The target is an acyl carrier protein from Saccharothrix, a member of a family of small proteins that carry growing acyl chains between enzymes.

Target sequence: MSVEIVNAISTVIRELIPEYEGDIDLSSNFEEMGVDSLSRVDLVVALEREFSVTIPDSVLAELTTVGDLVAFVESAETAGSVAR

The binder is an antibody Fv with this starting sequence: VH: QVQLQESGPGLVKPSETLSLTCTVSGGSIGIKFLIWGWIRQPPGKGLEWIGSIFYSGSTNYNPSLKSRVTISVDTSKNQFSLKMNSMTAADTAVYYCARLGIQYIPETDTLRPSRVAYWGQGTLVTVSS VL: QSALTQPPSVSGAPGQRVAISCTGSSANIGAGNNVHWYQQLPRTAPKLLIYGNSKRPSGVPDRFSGSQSGTSASLVITGLQPEDEADYFCQSYDNSINGLVFGTGTKVTVL

Structure prediction before any mutation:
């Protein structure tokens, strides 16, 4: 799960920021990689679709590192159809 | 892979305070959006949720235990802990630390614990005179 | 403490189907809160078996399935195997305590 999520994040970041040449791992900082607020939205939408999770704006605003995003996606649970 | 290990005394005298520590390896406890918990199981019986602590430090406790329980985090040691006051024979159980899943509740814009994603190995605590 | 109700035991021969019920209330399963299931082999910690009512973690065979309706949930084991002999617990979130609630547990015996 975590490796799969990191790989998905890396793939999307490479597409969004093709000029970024550094490594992408759990400690990677979004600001340092040049992942601005618009790119973070695109990244989040891609992950929501691939992993069938909801990443709310309040969580998006708190994300600092790839590790934060991986932890949220890995541990997140889709709400039941009635409780949404 | 994240692993959880409980440590602490296996024997506690009645009326004394239980103190348990959970050491987290294979991951950082300081990563945001993680929820940590304690669950116990009396020998031959079912599971009881004791309480949870969010990455933010916010805690929720089982109302039946709330007056005697404190859960805390030490990020510098990659650990979280359980203290339970006024132990009695009824508190004899296997104690598990845990990493919990997270669920977003749109109606209140809040996060809450959901499933038990990772269980510790468990430690037996016996309360005996 | 609130608890979700499960039958104390069920049994079946190898290859048969067994089902374990989990009954809650309007404060938990009836509120639309998801149900999760754990397998506890003898002398071991519980292990996540089913989450989000019906999803299987990696490594859990597809002979395990879960469902939820109304205030109840069900775990079904098809093609029962000797290694399935264990205790099984359901779990949900309870709105009245703002916390987790577990089922009373079911021992599955393979005949």
């Amino acid at each position: 799960m975590s490796v799969e999520i990191v790989n998905a994040i890396s793939t999307v970041i490479r597409e969004l920021i093709p000029e970024y040449e550094g490594d992408i791992d759990l400690s990677s900082n979004f600001e340092e990689m040049g992942v601005d607020s618009l790119s973070r939205v695109d990244l989040v939408v891609a992950l929501e679709r691939e992993f069938s999770v909801t990443i709310p704006d309040s969580v998006l605003a708190e994300l600092t590192t790839v590790g934060d995003l991986v932890a949220f996606v890995e541990s997140a649970e889709t709400a039941g159809s009635v409780a949404r | 892979q994240v692993q959880l290990q409980e440590s602490g005394p296996g024997l506690v005298k009645p009326s004394e305070t239980l103190s348990l520590t959970c050491t987290v390896s294979g991951g950082s406890i300081g990563i945001k959006f993680l929820i940590w918990g304690w669950i116990r199981q009396p020998p031959g019986k079912g599971l009881e949720w004791i309480g949870s602590i969010f990455y933010s430090g916010s805690t929720n406790y089982n109302p039946s235990l709330k007056s005697r329980v404190t859960i805390s985090v030490d990020t510098s040691k990659n650990q979280f802990s359980l203290k339970m006051n006024s132990m009695t024979a009824a508190d004899t159980a296997v104690y598990y630390c845990a990493r919990l899943g997270i669920q977003y509740i749109p109606e209140t814009d809040t996060l809450r614990p959901s499933r038990v994603a990772y269980w510790g190995q468990g430690t037996l605590v016996t309360v005996s005179s | 403490q609130s608890a979700l109700t499960q039958p104390p035991s069920v049994s079946g021969a190898p290859g048969q189907r067994v089902a374990i019920s989990c009954t809650g209330s309007s404060a938990n399963i009836g509120a639309g809160n998801n149900v999760h299931w754990y397998q506890q082999l003898p002398r071991t910690a519980p292990k996540l078996l089913i989450y989000g009512n019906s999803k299987r973690p990696s490594g859990v065979p597809d002979r395990f399935s879960g469902s939820q309706s109304g205030t109840s949930a069900s775990l079904v084991i098809t093609g029962l195997q000797p290694e399935d002999e264990a205790d099984y617990f359901c779990q949900s979130y309870d709105n009245s305590i703002n916390g987790l609630v577990f089922g009373t547990g079911t021992k599955v015996t393979v005949l």

The site spans helical residues V59, E62, D68, A71, F72, E74 and S75, along with neighbouring loop residues such as P56, T64 and E77. Binder residues carry the prefix H: (heavy chain) or L: (light chain), target residues carry none, and numbering is sequential along each chain. Each step edits the best design so far, called the parent. All structures and binding outcomes here are predictions, with no experiment behind them.

Problem 1. This step combines H:I102→P, H:E107→G and H:T108→S in CDR-H3. H:I102 packs against F72, S75 and A76, and its backbone hydrogen-bonds to those of S75 and E77. H:E107 grazes A83 and R84, while H:T108 has no steady contact. Is the variant predicted to bind more tightly than the parent?

Solution. No; predicted binding is weaker, and the parent stays. The complex cannot be placed with confidence. Proline lacks a backbone NH and could disrupt the pairing with S75 and E77, though the three edits cannot be separated.

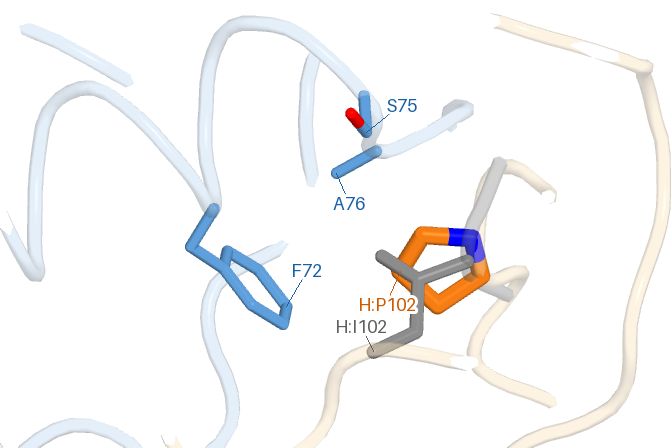
H:I102→P beside F72, S75 and A76, with the old side chain gray, the new one orange and target residues blue. Each close-up shows one of several predicted models, with close polar atoms joined by dashes; the text follows the consensus of the predictions, so the two can differ.

Problem 2. The edit is H:A117→I, at a CDR-H3 position with no steady target contact. Would the variant be expected to bind more weakly than the parent, or more strongly?

Solution. More strongly, most likely, and it becomes the parent. Isoleucine packs against S75, and H:R99 gains a hydrogen bond to the A71 backbone, although H:F33 loses contact with D68. The larger side chain probably fills space that alanine leaves empty.

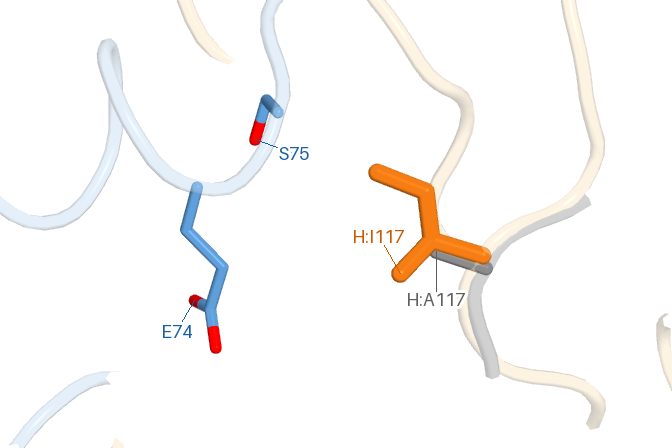
H:A117→I beside E74 and S75.

Problem 3. H:I117→T replaces the isoleucine resting on S75. Predict the direction in which affinity shifts.

Solution. Downward; predicted affinity drops, and isoleucine stays. Threonine makes no steady contact, and H:R99 loses its hydrogen bonds to A71 and S75, despite gains elsewhere. Threonine is branched like isoleucine but shorter and polar, which suggests that nonpolar reach matters here.

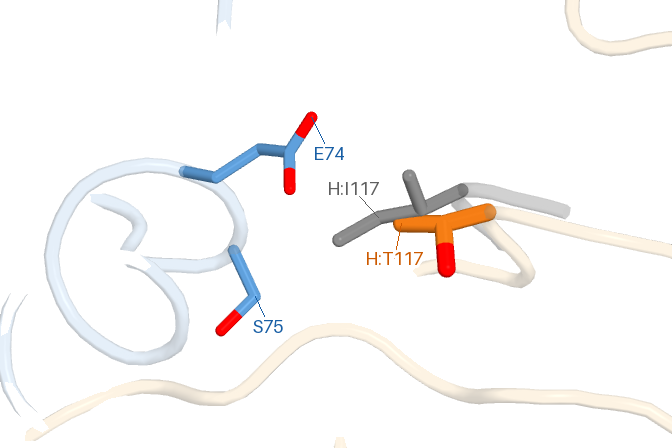
H:I117→T beside E74 and S75.

Problem 4. H:I31→Y changes a CDR-H1 residue that only brushes G67, D68 and A71. Is it correct to say that the variant outperforms the parent in predicted binding?

Solution. Correct; it is predicted to do so by a wide margin and becomes the parent. Tyrosine packs against L26 and G67 and hydrogen-bonds to the L26 backbone. Elsewhere, H:F33 regains D68, H:D109 bonds to S58, and L:H36 bonds to E77. Glycine's lack of a side chain plausibly lets the ring lie close while its hydroxyl reaches the neighbouring loop.

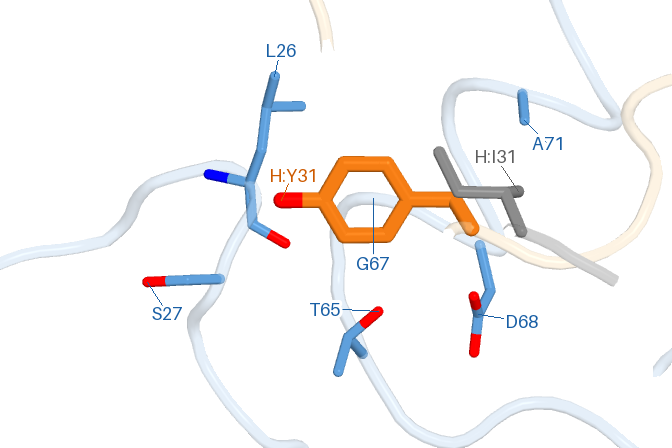
H:I31→Y among L26, S27, T65, G67, D68 and A71.

Problem 5. This step makes H:Y31→G, H:F33→L and H:I102→P. The tyrosine holds L26 and G67, the phenylalanine touches V59, E62, L63, D68 and F72, and the isoleucine packs on F72 and S75 while pairing backbones with S75 and E77. Is tighter binding predicted?

Solution. No; predicted binding is far weaker, and the parent stays. No reliable pose emerges. Removing two rings while constraining the CDR-H3 backbone probably disturbs several anchors, but no single edit can take the blame.

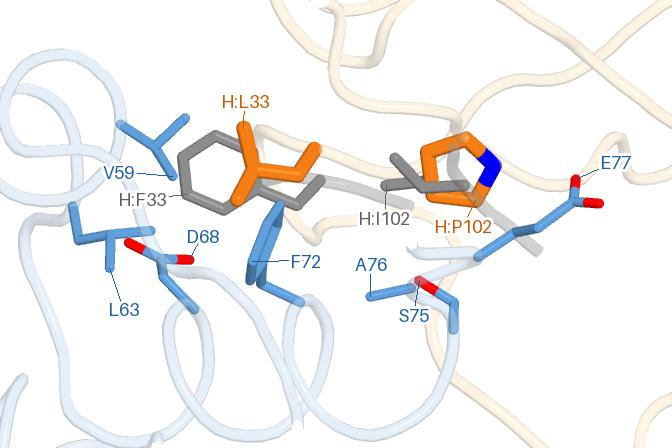
H:F33→L and H:I102→P with V59, L63, D68, F72, S75, A76 and E77.

Problem 6. H:L34→A changes the CDR-H1 leucine that packs against A71. Should we expect weaker or stronger binding?

Solution. Much weaker, most likely, so leucine stays. Alanine makes no steady contact, and the links from H:F33 to D68, H:Y55 to E62 and H:R99 to S75 disappear. These scattered losses suggest that leucine both covers A71 and supports the surrounding loops.

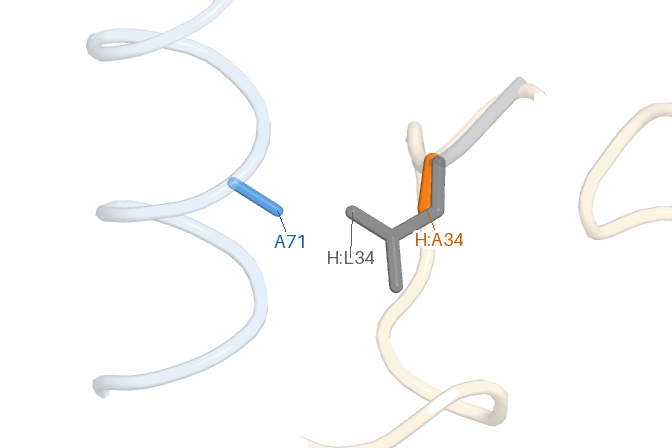
H:L34→A beside A71.

Problem 7. H:Y118→P replaces a tyrosine at the end of CDR-H3 that packs against E74 and hydrogen-bonds to it. Which way does predicted affinity move?

Solution. Downward; it likely drops sharply, and the parent stays. Proline has no steady target contact. H:R99 also loses its bonds to A71 and S75, and H:R115 its bond to the E74 backbone. Proline may distort the base of the loop, so the result need not mean that tyrosine itself is essential.

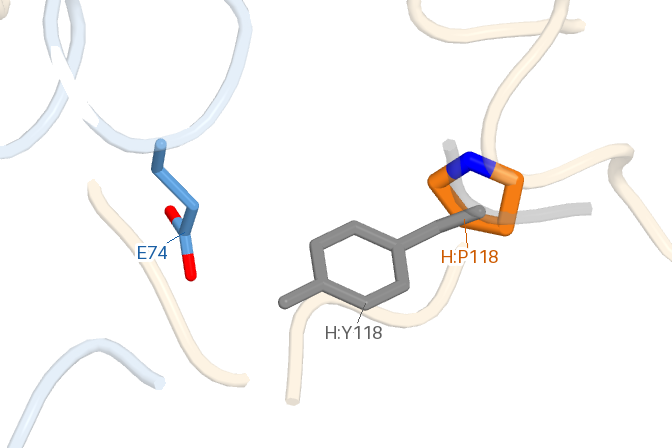
H:Y118→P beside E74.

Problem 8. The edits are H:Y31→S, H:K32→S and H:I102→V. H:Y31 holds L26 and G67, and H:I102 packs on F72 and S75. H:K32 hydrogen-bonds to T64 and the E62 backbone, packs against D68 and bonds to it through its own backbone. Does the variant outperform the parent in the predictions?

Solution. No; it is predicted to underperform badly and is dropped. The pose shifts, H:S31 only grazes D68, and H:S32 has no steady contact. Valine keeps the backbone pairing and S75 but loses F72. All three side chains are shorter, so lost reach is a plausible shared cause.

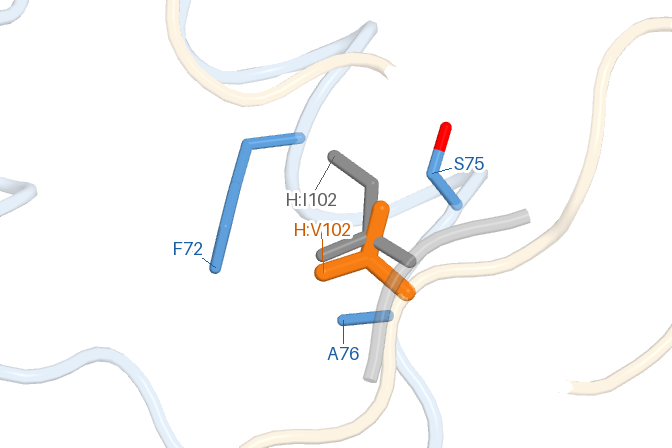
H:I102→V beside F72, S75 and A76.

Problem 9. L:H36→P replaces a CDR-L1 histidine that hydrogen-bonds to E77. Does the variant bind more tightly in the prediction?

Solution. No, predicted binding is essentially unchanged, and the parent stays. Proline makes no steady contact, but H:R115 now packs against E77 and forms a salt bridge with it. This glutamate can apparently exchange one partner for another at little cost.

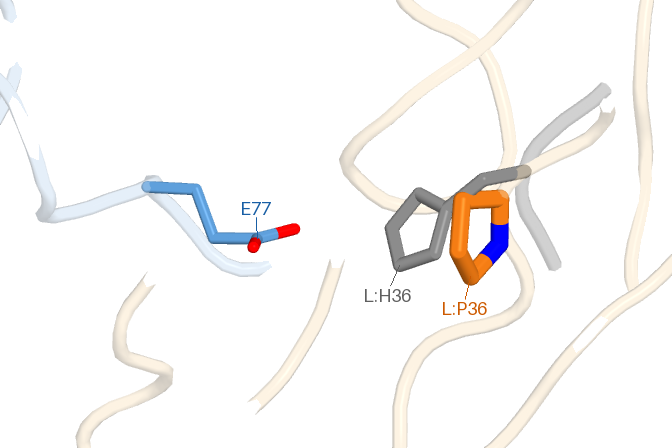
L:H36→P beside E77.

Problem 10. This step makes H:I102→V alone, at the residue that packs on F72 and S75 and pairs backbones with S75 and E77. Is the expected binding weaker or stronger?

Solution. Weaker, most likely, so isoleucine stays. Valine preserves the backbone bonds and S75 packing but misses F72. Contacts also rearrange in CDR-H1, where H:Y31 loses its packing on L26 and H:K32 its bond to T64. Backbone pairing seems insufficient without a side chain that reaches the target's aromatic ring.

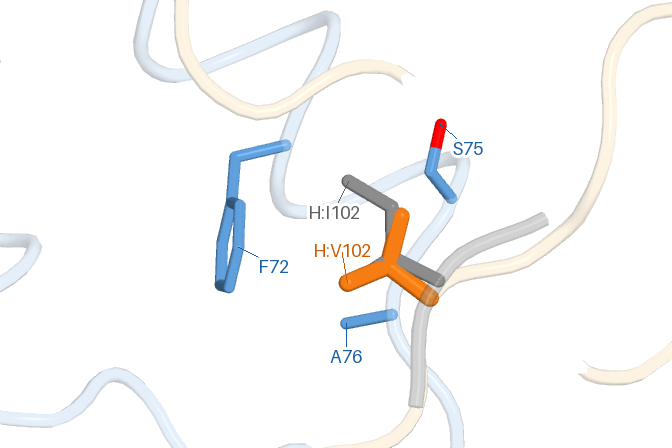
H:I102→V beside F72, S75 and A76.

Problem 11. This step combines H:Y55→D, H:D109→S and H:R115→Y. H:Y55, in CDR-H2, hydrogen-bonds to E62, H:D109 to S58, and H:R115 to the backbones of E74, S75 and A76. Predict the shift in affinity.

Solution. Downward; predicted affinity falls steeply, and the parent stays. H:D55 and H:S109 make no steady contacts, while H:Y115 bonds to the S75 backbone and packs on E77. Adding a negative charge and removing a positive one near target glutamates is probably unfavorable, though the individual costs are unknown.

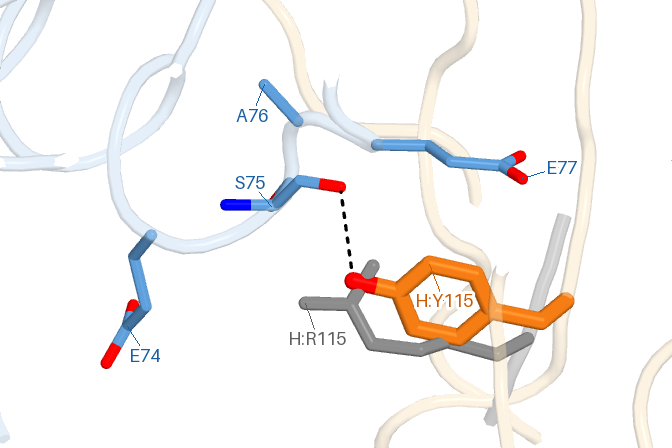
H:R115→Y beside E74, S75, A76 and E77.

Problem 12. H:K32→S is now made alone, replacing the lysine that links E62, T64 and D68. Is it correct that the variant is predicted to outperform the parent?

Solution. Incorrect; it is predicted to fall far behind, and lysine stays. Serine hydrogen-bonds to E62 but loses T64 and D68. The pose shifts, and H:Y31 leaves L26 and G67 for D68. Lysine's length and positive charge likely help hold CDR-H1 in place on this acidic patch.

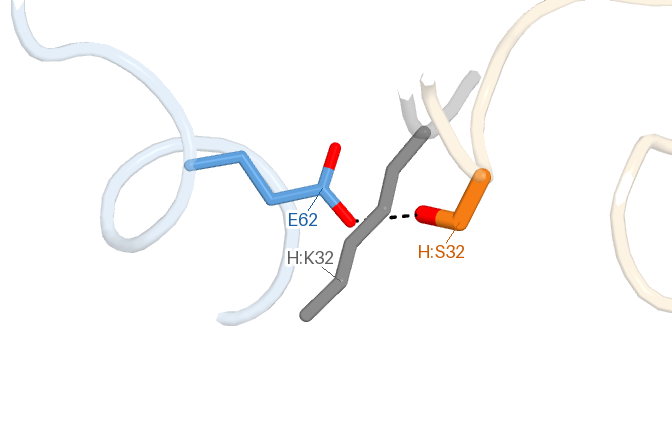
H:K32→S beside E62, with the old binder laid onto the new pose.

Problem 13. The edits are H:D109→E, H:S114→A and L:Y51→Q. H:D109 bonds to S58, H:S114 packs on E77, and the framework residue L:Y51 brushes T78. Is the variant predicted to bind more tightly?

Solution. No, predicted binding is about the same, and the parent stays. Glutamate loses the S58 bond, alanine still packs on E77, and glutamine still brushes T78. Unless the effects cancel, neither the S58 bond nor the serine hydroxyl contributes much.

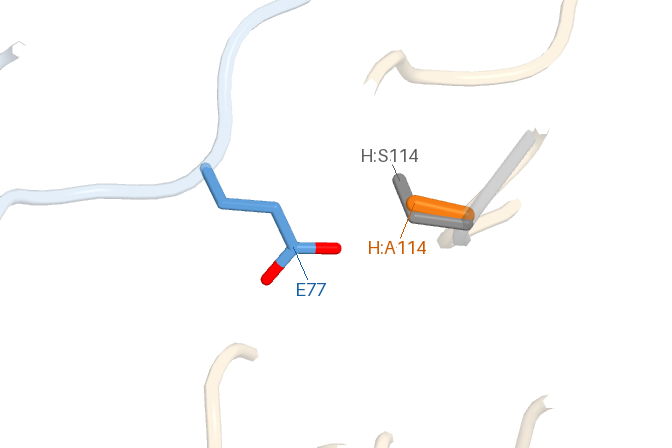
H:S114→A beside E77.

Problem 14. This step makes H:I102→L, H:Y118→K and L:G52→Q. H:I102 packs on F72 and S75 and pairs backbones with S75 and E77. H:Y118 engages E74, and L:G52, in CDR-L2, has no steady contact. Would you expect weaker or stronger binding?

Solution. Stronger, most likely, and all three edits enter the parent. Leucine keeps isoleucine's contacts and adds A76. L:Q52 packs on E77 and hydrogen-bonds to the side chain and backbone of T78, while H:Q103 gains a bond to E77. Lysine makes no steady contact, and a few bonds elsewhere lapse, including that from L:H36 to E77. A broader grip on the loop from A76 to T78 may explain the gain, but no edit is isolated.

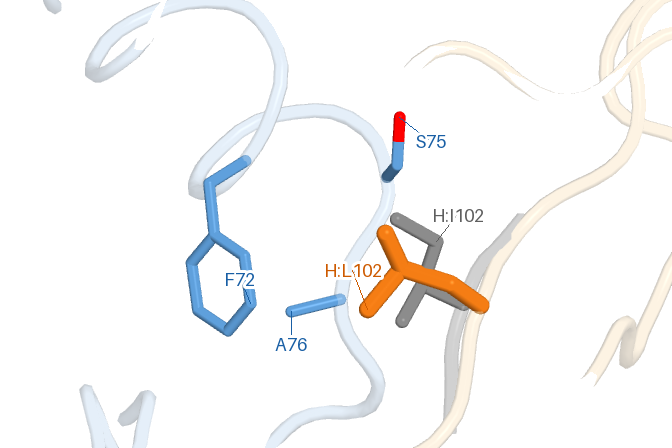
H:I102→L beside F72, S75 and A76.

Problem 15. The edits are H:G101→L, H:L111→F and L:I29→V. In the parent, H:G101 grazes S75, H:L111 grazes F72, and L:I29 has no steady contact. In which direction is affinity predicted to move?

Solution. Downward; it likely drops a long way, and the parent stays. Yet H:L101 packs on S75 and E77, and H:F111 on V59 and F72, while valine stays clear of the target. Packing is lost between H:L102 and A76, H:Y55 and E62, and H:S114 and E77. The contacts do not explain so large a fall; crowding or the loss of glycine's flexibility may contribute.

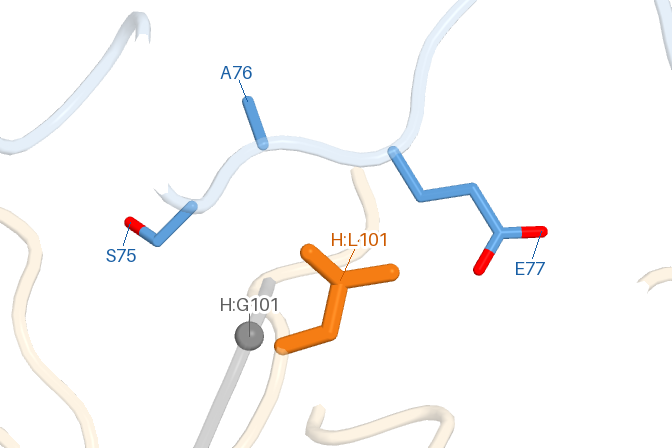
H:G101→L beside S75, A76 and E77.

Problem 16. H:Y104→F changes the CDR-H3 tyrosine that packs against P56. Is it correct to say that the variant outperforms the parent in predicted binding?

Solution. Incorrect; predicted performance is on par, and tyrosine stays. Phenylalanine packs on P56 too. The ring appears to supply the contact, with little help from the hydroxyl.

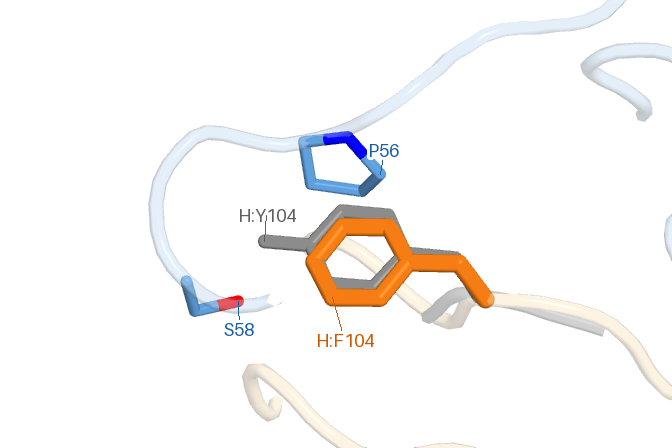
H:Y104→F beside P56 and S58.

Problem 17. H:F33→L, on its own, replaces the ring that touches V59, E62, L63, D68 and F72. Is the variant predicted to bind more tightly than the parent?

Solution. No; predicted binding is much weaker, and phenylalanine stays. Leucine keeps V59 and F72 but misses E62, L63 and D68. H:Y31 also loses its packing on L26, and H:Y55 on E62. Hydrophobicity alone seems inadequate here, where a broad ring can span the whole patch.

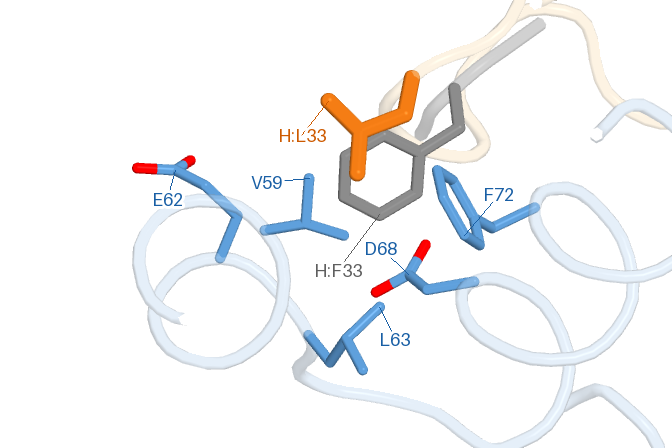
H:F33→L among V59, E62, L63, D68 and F72.

The best design is the one from step 14, carrying H:I31→Y, H:I102→L, H:A117→I, H:Y118→K and L:G52→Q. It is predicted to bind far better than the starting antibody, with a confidently modelled interface.

Final sequence: VH: QVQLQESGPGLVKPSETLSLTCTVSGGSIGYKFLIWGWIRQPPGKGLEWIGSIFYSGSTNYNPSLKSRVTISVDTSKNQFSLKMNSMTAADTAVYYCARLGLQYIPETDTLRPSRVIKWGQGTLVTVSS VL: QSALTQPPSVSGAPGQRVAISCTGSSANIGAGNNVHWYQQLPRTAPKLLIYQNSKRPSGVPDRFSGSQSGTSASLVITGLQPEDEADYFCQSYDNSINGLVFGTGTKVTVL

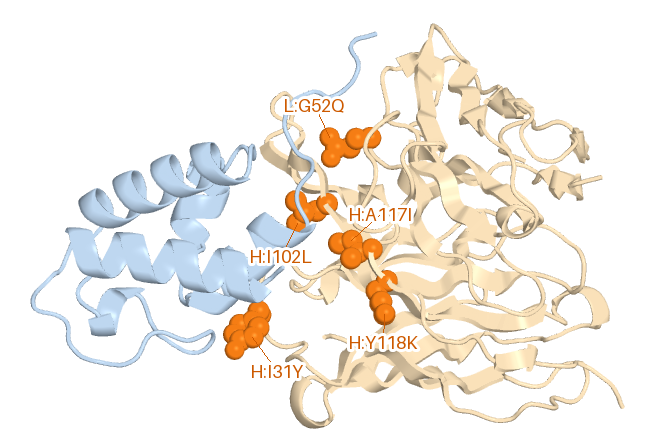
The whole final complex, with the target pale blue, the binder pale orange and side chains that differ from the start as orange spheres.

For this target, the predictions favor a firmly seated CDR-H1: tyrosine at H:31 against L26 and G67, a long cationic side chain at H:32 across E62, T64 and D68, phenylalanine at H:33 over V59, L63 and F72, and leucine at H:34 covering A71. In CDR-H3, they favor leucine or isoleucine at H:102, reaching F72 while pairing backbones with S75 and E77, and isoleucine at H:117 against S75. The best design also uses H:R99 and H:R115 around E74, H:Y55 at E62 and L:Q52 at T78, although their separate contributions are untested. Either tyrosine or phenylalanine serves at H:104, and L:36 is tolerant.

The predictions argue against smaller side chains at the anchors and against proline at H:118. With less certainty, since these edits come in combinations, they also disfavor proline at H:102, a more acidic binding face, and extra bulk at H:101 and H:111, even when it adds contacts.